# Mutating a nanobody against a carrier domain-containing protein

Target, carrier domain-containing protein: MILKEQLISVIYQAIDEVNAVLPPDQQLEKSIHTVLFGESGKLDSLGLVNMIVTTEQKIEENFGIAITLADEKAMSQRNSPFRTVESLAEYIPQLITERQHA

Starting nanobody (the binder), numbered sequentially along the chain: EVQLVESGGGLVQPGGSLRLSCAASGRISGNYDTGWFRQAPGKGRELVASILWSGDTPYYPDSVEGRFTISRDNAKRMVYLQMNSLRAEDTAVYYCAAVVYVSELQKRVYWGQGTQVTVSS

In silico complex, binder last:
């Protein structure tokens, strides 16, 4: 069982790597309230993709689970679970459970 | 659907150059943002160049700044990555990515299959 605080830590690892390749005005704060996707976010479209794929890699490294976060269903939602660090950390366990029972 | 096909990879000596191409086909009927990612063995994918449809200035991380140049030819639906002064650490599979806006609230990300770049003496 993967805890929310473990996922937040993993997402922060992804932020560290993404910040290394972002322009200074797009660099992300390590906070549960940091906006990743949406109108108030700092990331452009390719920066968002980079954040998503980096998070996928960190999950695999930390938990041994291969997961696709850039699912069309999740990216199409009006209230995207990718909006903040916290919402993403809450969403990942649901996605893992859905993939294991599919 | 949209399909992306990369080409131009290969084996090159340190200090050499390669030009990667990404051809977009299918129902890509408008503006799209695009970029290049690379994945070295045992590592995750990382962004190495991007160019937005609405912006004129490409972006590069420090590791490739001054050596790599992204460009696009919208009439041909082509995106290019010119890689100069290649180093061993540039060895990776290079992927083209496109972000297509389906609506104001919906984006789709497309990836090519990747093209191998190997920089070795």
């Amino acid at each position: 069982m993967i805890l929310k605080e473990q996922l937040i830590s993993v997402i922060y690892q992804a932020i560290d790597e993404v910040n290394a390749v972002l322009p200074p005005d797009q660099q992300l704060e390590k906070s549960i309230h940091t906006v990743l996707f949406g109108e108030s976010g700092k990331l452009d479209s390719l920066g968002l993709v980079n954040m998503i794929v980096t998070t996928e890699q960190k999950i695999e490294e930390n938990f041994g689970i291969a997961i696709t976060l850039a699912d069309e269903k999740a990216m199409s939602q009006r209230n995207s679970p990718f909006r903040t660090v916290e919402s993403l950390a809450e969403y990942i366990p649901q996605l893992i459970t859905e993939r294991q029972h599919a | 659907e949209v399909q992306l096909v990369e080409s131009g990879g290969g084996l090159v000596q340190p200090g050499g150059s390669l030009r990667l191409s990404c051809a977009a086909s299918g129902r890509i009927s408008g503006n799209y943002d695009t970029g290049w990612f690379r994945q070295a063995p045992g590592k995750g994918r990382e962004l190495v160049a991007s160019i937005l449809w609405s912006g004129d200035t490409p972006y590069y991380p420090d590791s490739v700044e001054g050596r790599f140049t992204i460009s696009r030819d919208n009439a041909k639906r082509m995106v290019y990555l010119q890689m100069n002064s290649l180093r061993a650490e540039d060895t990776a599979v290079y992927y083209c990515a496109a972000v297509v806006y389906v609506s104001e609230l919906q984006k789709r990300v497309y990836w090519g299959q990747g093209t191998q770049v190997t920089v070795s003496s």

Every structure and change in binding described here comes from computation, not measurement.

## V99L

V99L probably makes a worse binder. In CDR3, leucine rests against target S45 just as valine does, and binder D33 and L105 pick up contacts with target L46 and R78. These contacts do not explain the decline. The starting sequence remains the working design.

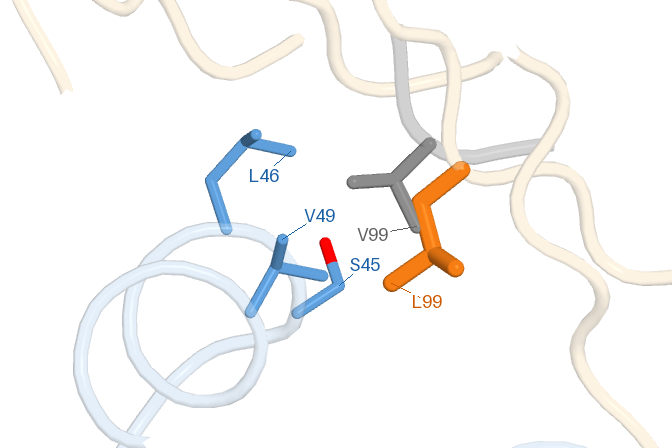
V99L beside target S45, L46 and V49, with the old side chain gray, the new one orange and target residues blue. Here and below, any dashes link polar atoms that lie close in one sampled model; the text goes by what most predictions agree on, which may be fewer bonds.

## T34M/G35E

The predicted effect of T34M/G35E is strongly unfavorable. Both original CDR1 residues only graze target L46, and the mutant has no reliable binding pose. A charged glutamate near that leucine could be costly, but either mutation might be responsible. Neither is kept.

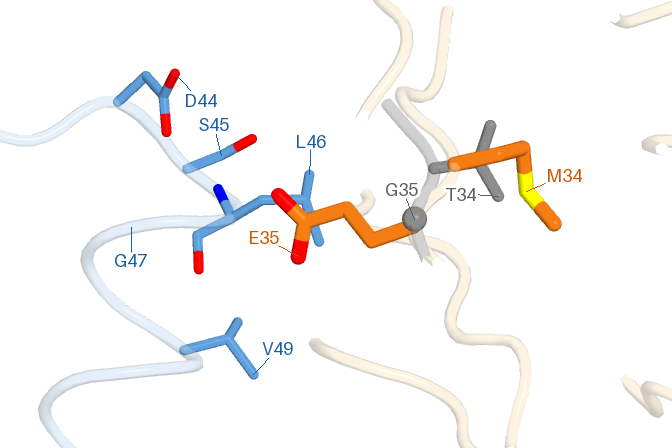
T34M/G35E laid onto the earlier design's pose, near target D44, S45, L46 and V49.

## G35I

As a result of G35I, much of the predicted affinity is lost. Glycine's faint contact with target L46 gives way to a complex that cannot be modelled with confidence. Isoleucine is hydrophobic and should suit a leucine neighbor, which suggests that the problem is space. Glycine stays.

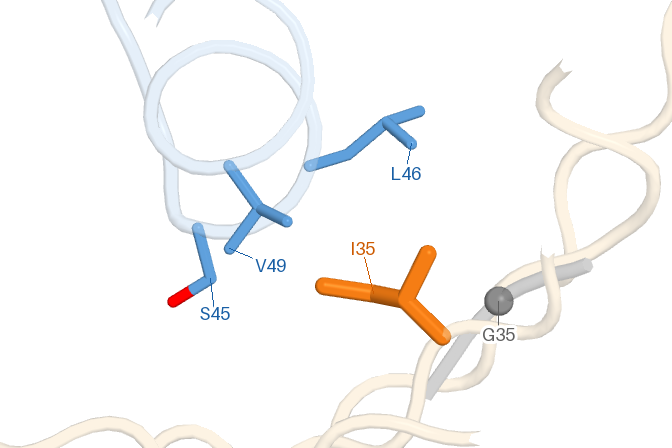
G35I near target S45, L46 and V49.

## G35S/V109A

Following G35S/V109A, predicted binding is severely impaired, again without a dependable pose. Alanine shortens the CDR3 side chain that lay against target V49, so blame cannot be assigned. Still, every mutant replacing G35 fares badly, as if target L46 needs the room glycine leaves. Both mutations are dropped.

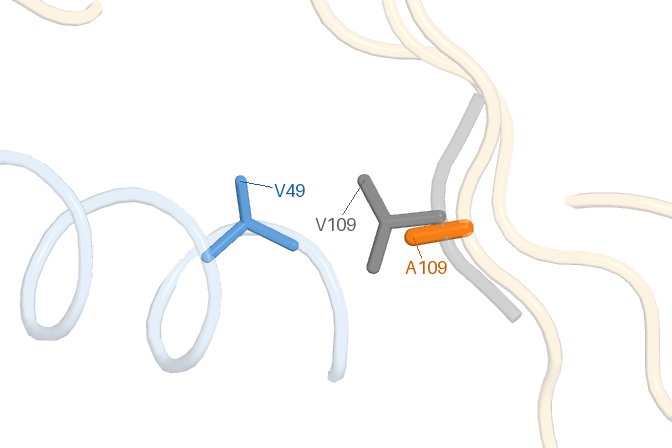
V109A laid onto the earlier design's pose, beside target V49.

## T34A/L52I

T34A/L52I is probably a neutral change. Alanine brushes target L46 as threonine does, and in CDR2 isoleucine takes over leucine's contact with target D44. Both positions seem to tolerate modest substitutions, but the working design is unchanged.

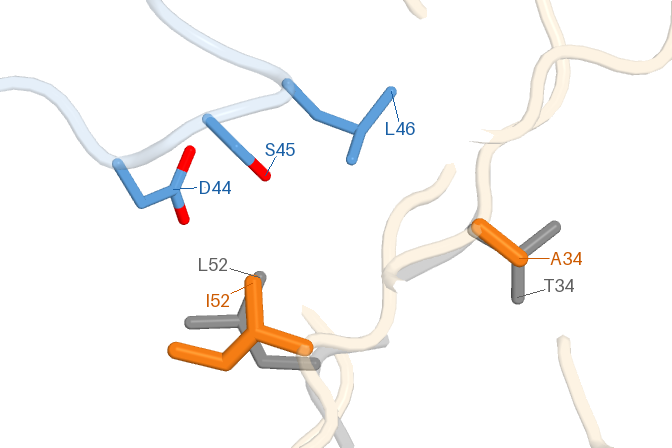
T34A/L52I near target D44, S45 and L46.

## Y59V/V99Q

For Y59V/V99Q, the computed effect is very unfavorable. In CDR2, tyrosine lies across target V21, L22 and P23 and hydrogen-bonds to the backbone there, whereas valine scarcely reaches V21. Glutamine 99 still meets target S45.

In the binder's framework, R45 gains a salt bridge to target E56, but L47 loses its backbone hydrogen bond to target N50. Losing the ring is a plausible cost, though lengthening residue 99 is also suspect after V99L. The pair is discarded.

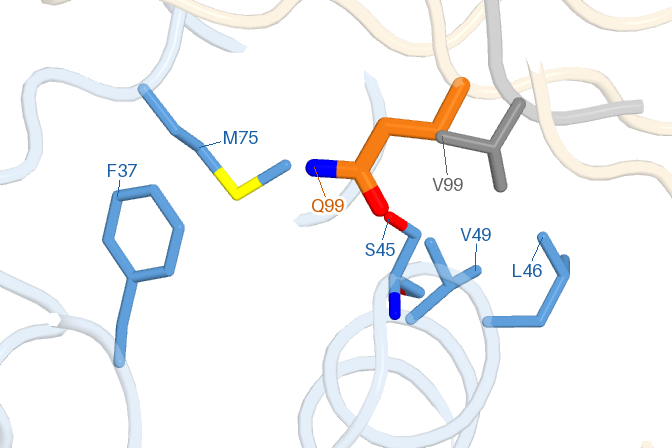
V99Q among target F37, S45, L46, V49 and M75.

## V109L

With V109L, predicted affinity is gained. Leucine keeps valine's contact with target V49, extends to A70 and D71, and forms a backbone-to-backbone hydrogen bond with target E72. Binder G44 and L105 also gain backbone hydrogen bonds, to target Q57 and Q77.

The longer hydrophobic side chain probably fills space that valine leaves open. The new backbone bonds would reflect a shift in seating, since leucine's side chain cannot make them. This mutant becomes the working design.

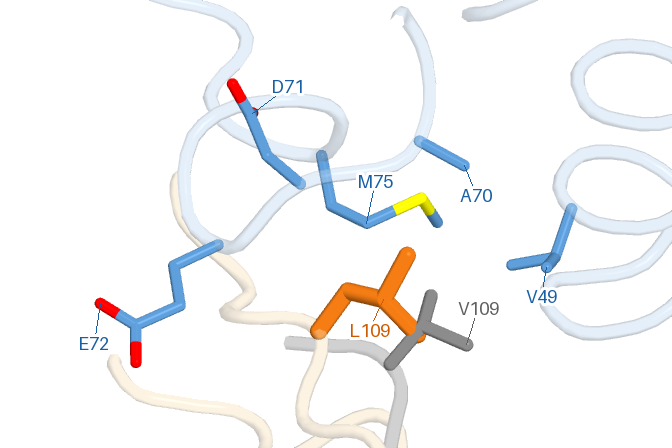
V109L with target V49, A70, D71, E72 and M75.

## D33E

Following D33E, the modelled complex shows impaired binding. This CDR1 aspartate hydrogen-bonds to target S45. Glutamate keeps that bond and adds one to the serine's backbone, but its extra length brings negative charge close to target D44. Repulsion may outweigh the added bonding, and aspartate is retained.

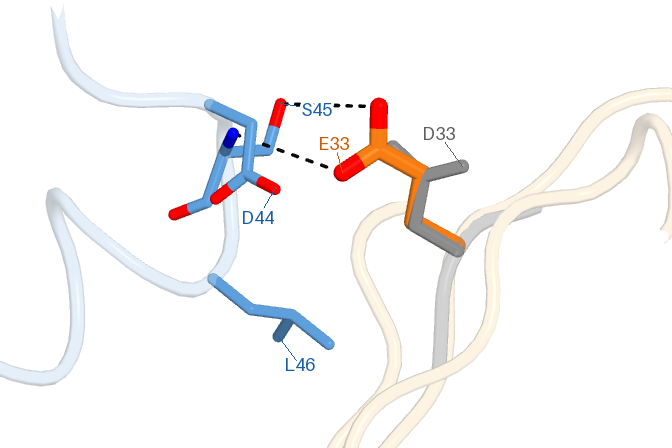
D33E beside target D44, S45 and L46.

## L105T

L105T is likely to be neutral. In CDR3, leucine's packing and backbone hydrogen bond with target Q77 dwindle to a light touch with threonine, while binder D33 regains packing on target S45. The Q77 contact therefore looks dispensable. The working design keeps leucine.

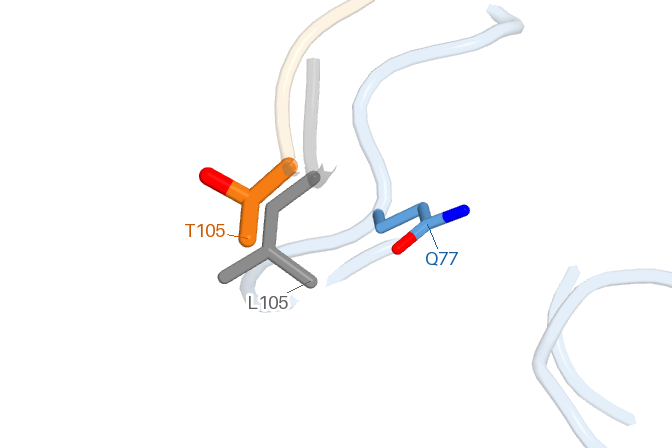
L105T next to target Q77.

## Y101G

The expected effect of Y101G is neutral. This CDR3 tyrosine only skims target S45, and glycine makes no lasting contact. Binder G44 and L105 also lose their bonds to target Q57 and Q77, suggesting that those bonds contribute little to the advantage of V109L. The mutation is not carried forward.

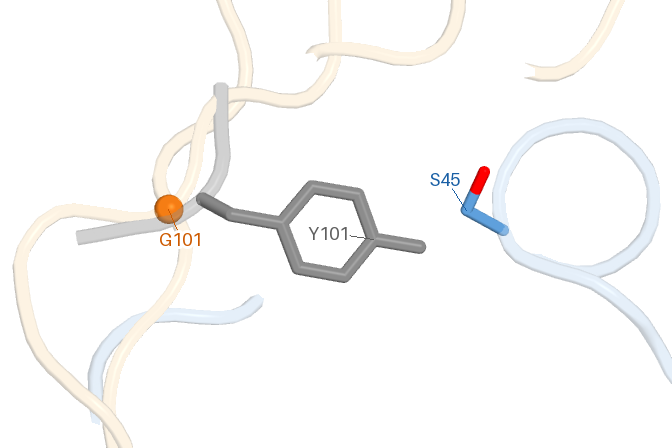
Y101G near target S45.

## K107L

As a result of K107L, predicted affinity rises. In CDR3, lysine lies against target M75. Leucine contacts both M75 and target F37, and its backbone hydrogen-bonds to those of target M75 and S76.

A phenylalanine and a methionine make a greasy surface, which probably suits leucine better than a charged side chain. The gain comes even though binder E104 now approaches the like-charged target E39. K107L joins V109L in the working design.

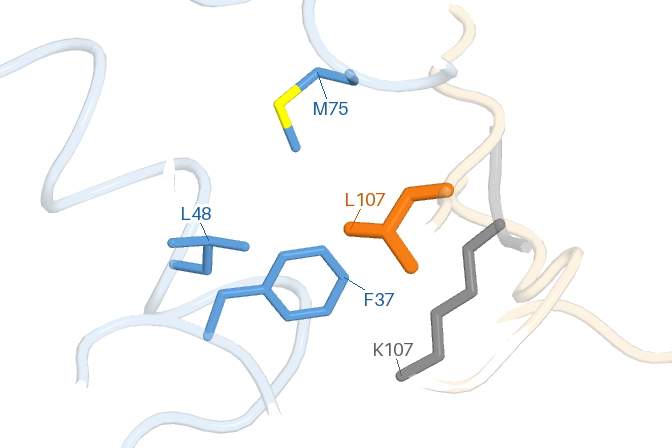
K107L with target F37, L48 and M75.

## Y101H

Following Y101H, computed binding is essentially unchanged. Tyrosine by now sits against target S45, while the smaller histidine only brushes S45 and target F37. Together with Y101G, this implies that little depends on the side chain here. Tyrosine stays.

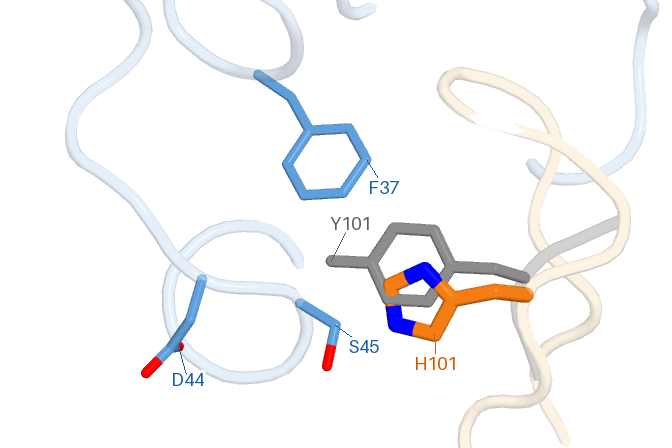
Y101H near target F37, D44 and S45.

## Y59F/R108Y

Y59F/R108Y probably makes a better binder. Phenylalanine gives up tyrosine's hydrogen bond to the backbone of target V21 and packs against that valine instead. In CDR3, arginine 108 began with a salt bridge to target E72 but now hardly reaches it, and tyrosine settles against target S76. Binder L107 loses its backbone bond to target M75.

Better ring packing at either site could explain the gain, and neither mutation is tested alone. Both enter the working design.

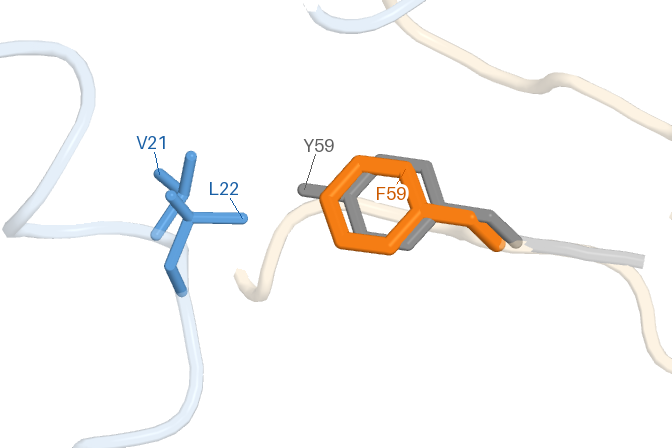
Y59F beside target V21 and L22.

## L105Y

The predicted effect of L105Y is neutral. Leucine makes only glancing contacts with the target's loops, whereas tyrosine packs against target G38, E39 and R83 and hydrogen-bonds to E39. The extra contact brings no gain in predicted affinity, perhaps because these polar groups are equally well served by water. The mutation is left out.

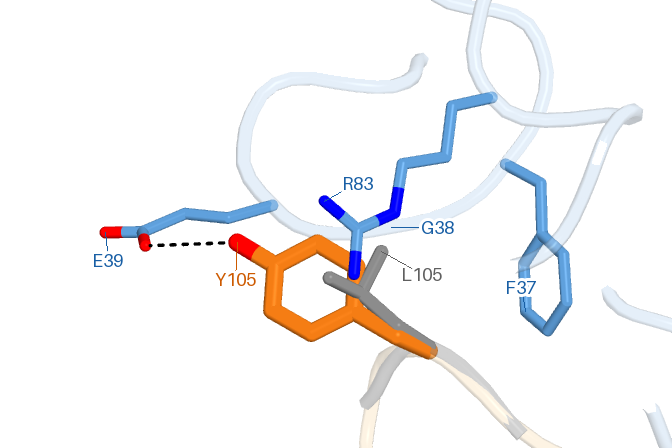
L105Y among target F37, G38, E39 and R83.

## D33W

With D33W, predicted affinity falls sharply. Tryptophan preserves both packing and hydrogen bonding with target S45, but binder L47 loses its bond to target N50, and binder L52 and P61 lose contact with target D44 and V21. The bulky ring may lever the binder away. Both larger replacements at this position do worse, so aspartate remains.

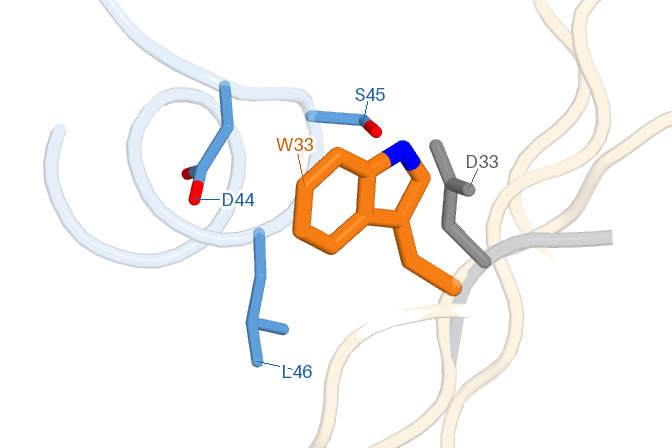
D33W beside target D44, S45 and L46.

## Y110H

Following Y110H, the complex is expected to bind about as well as before. Either ring makes only marginal contact with target E72, so this CDR3 position has little apparent influence. The working design stands.

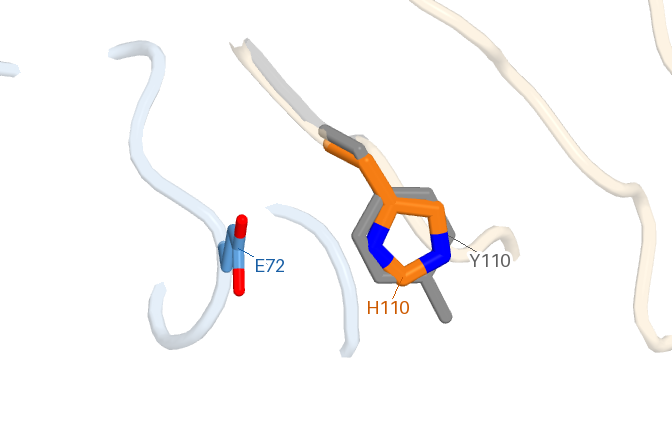
Y110H near target E72.

## What the target wants from a binder

The best design carries Y59F/K107L/R108Y/V109L. It has a confidently modelled interface and is predicted to bind far better than the starting nanobody.

Final sequence: EVQLVESGGGLVQPGGSLRLSCAASGRISGNYDTGWFRQAPGKGRELVASILWSGDTPFYPDSVEGRFTISRDNAKRMVYLQMNSLRAEDTAVYYCAAVVYVSELQLYLYWGQGTQVTVSS

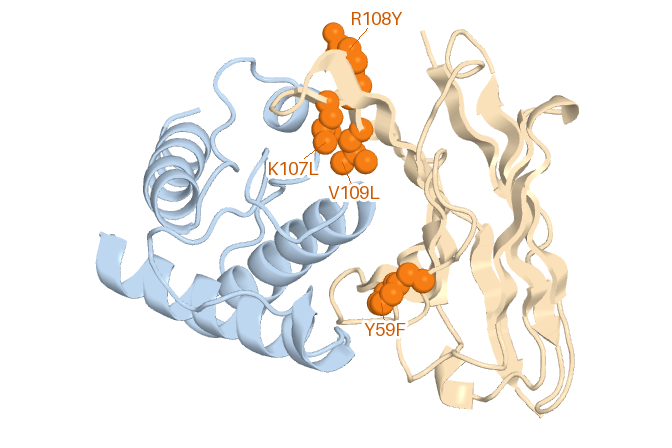
The whole final complex, with the target pale blue, the binder pale orange and the side chains that differ from the start as orange spheres.

The predictions favor hydrophobic coverage of the target's helical surface. Binder F37, L47 and W111, all framework residues that were never varied, together cover target L46, V49, N50 and V53, with binder R45 pairing with target E56 alongside. The clearest gains come from leucines at binder 107 and 109, which between them reach target F37, V49, A70 and M75. Aromatic rings at binder 59 and 108, against target V21 and S76, are favored as a pair.

Around target D44, S45 and L46, the predictions favor keeping the binder compact, with aspartate at 33, glycine at 35 and valine at 99. Larger side chains there are best avoided, as is negative charge reaching toward target D44. Binder positions 101, 105 and 110 accept the substitutions tried, with no predicted benefit.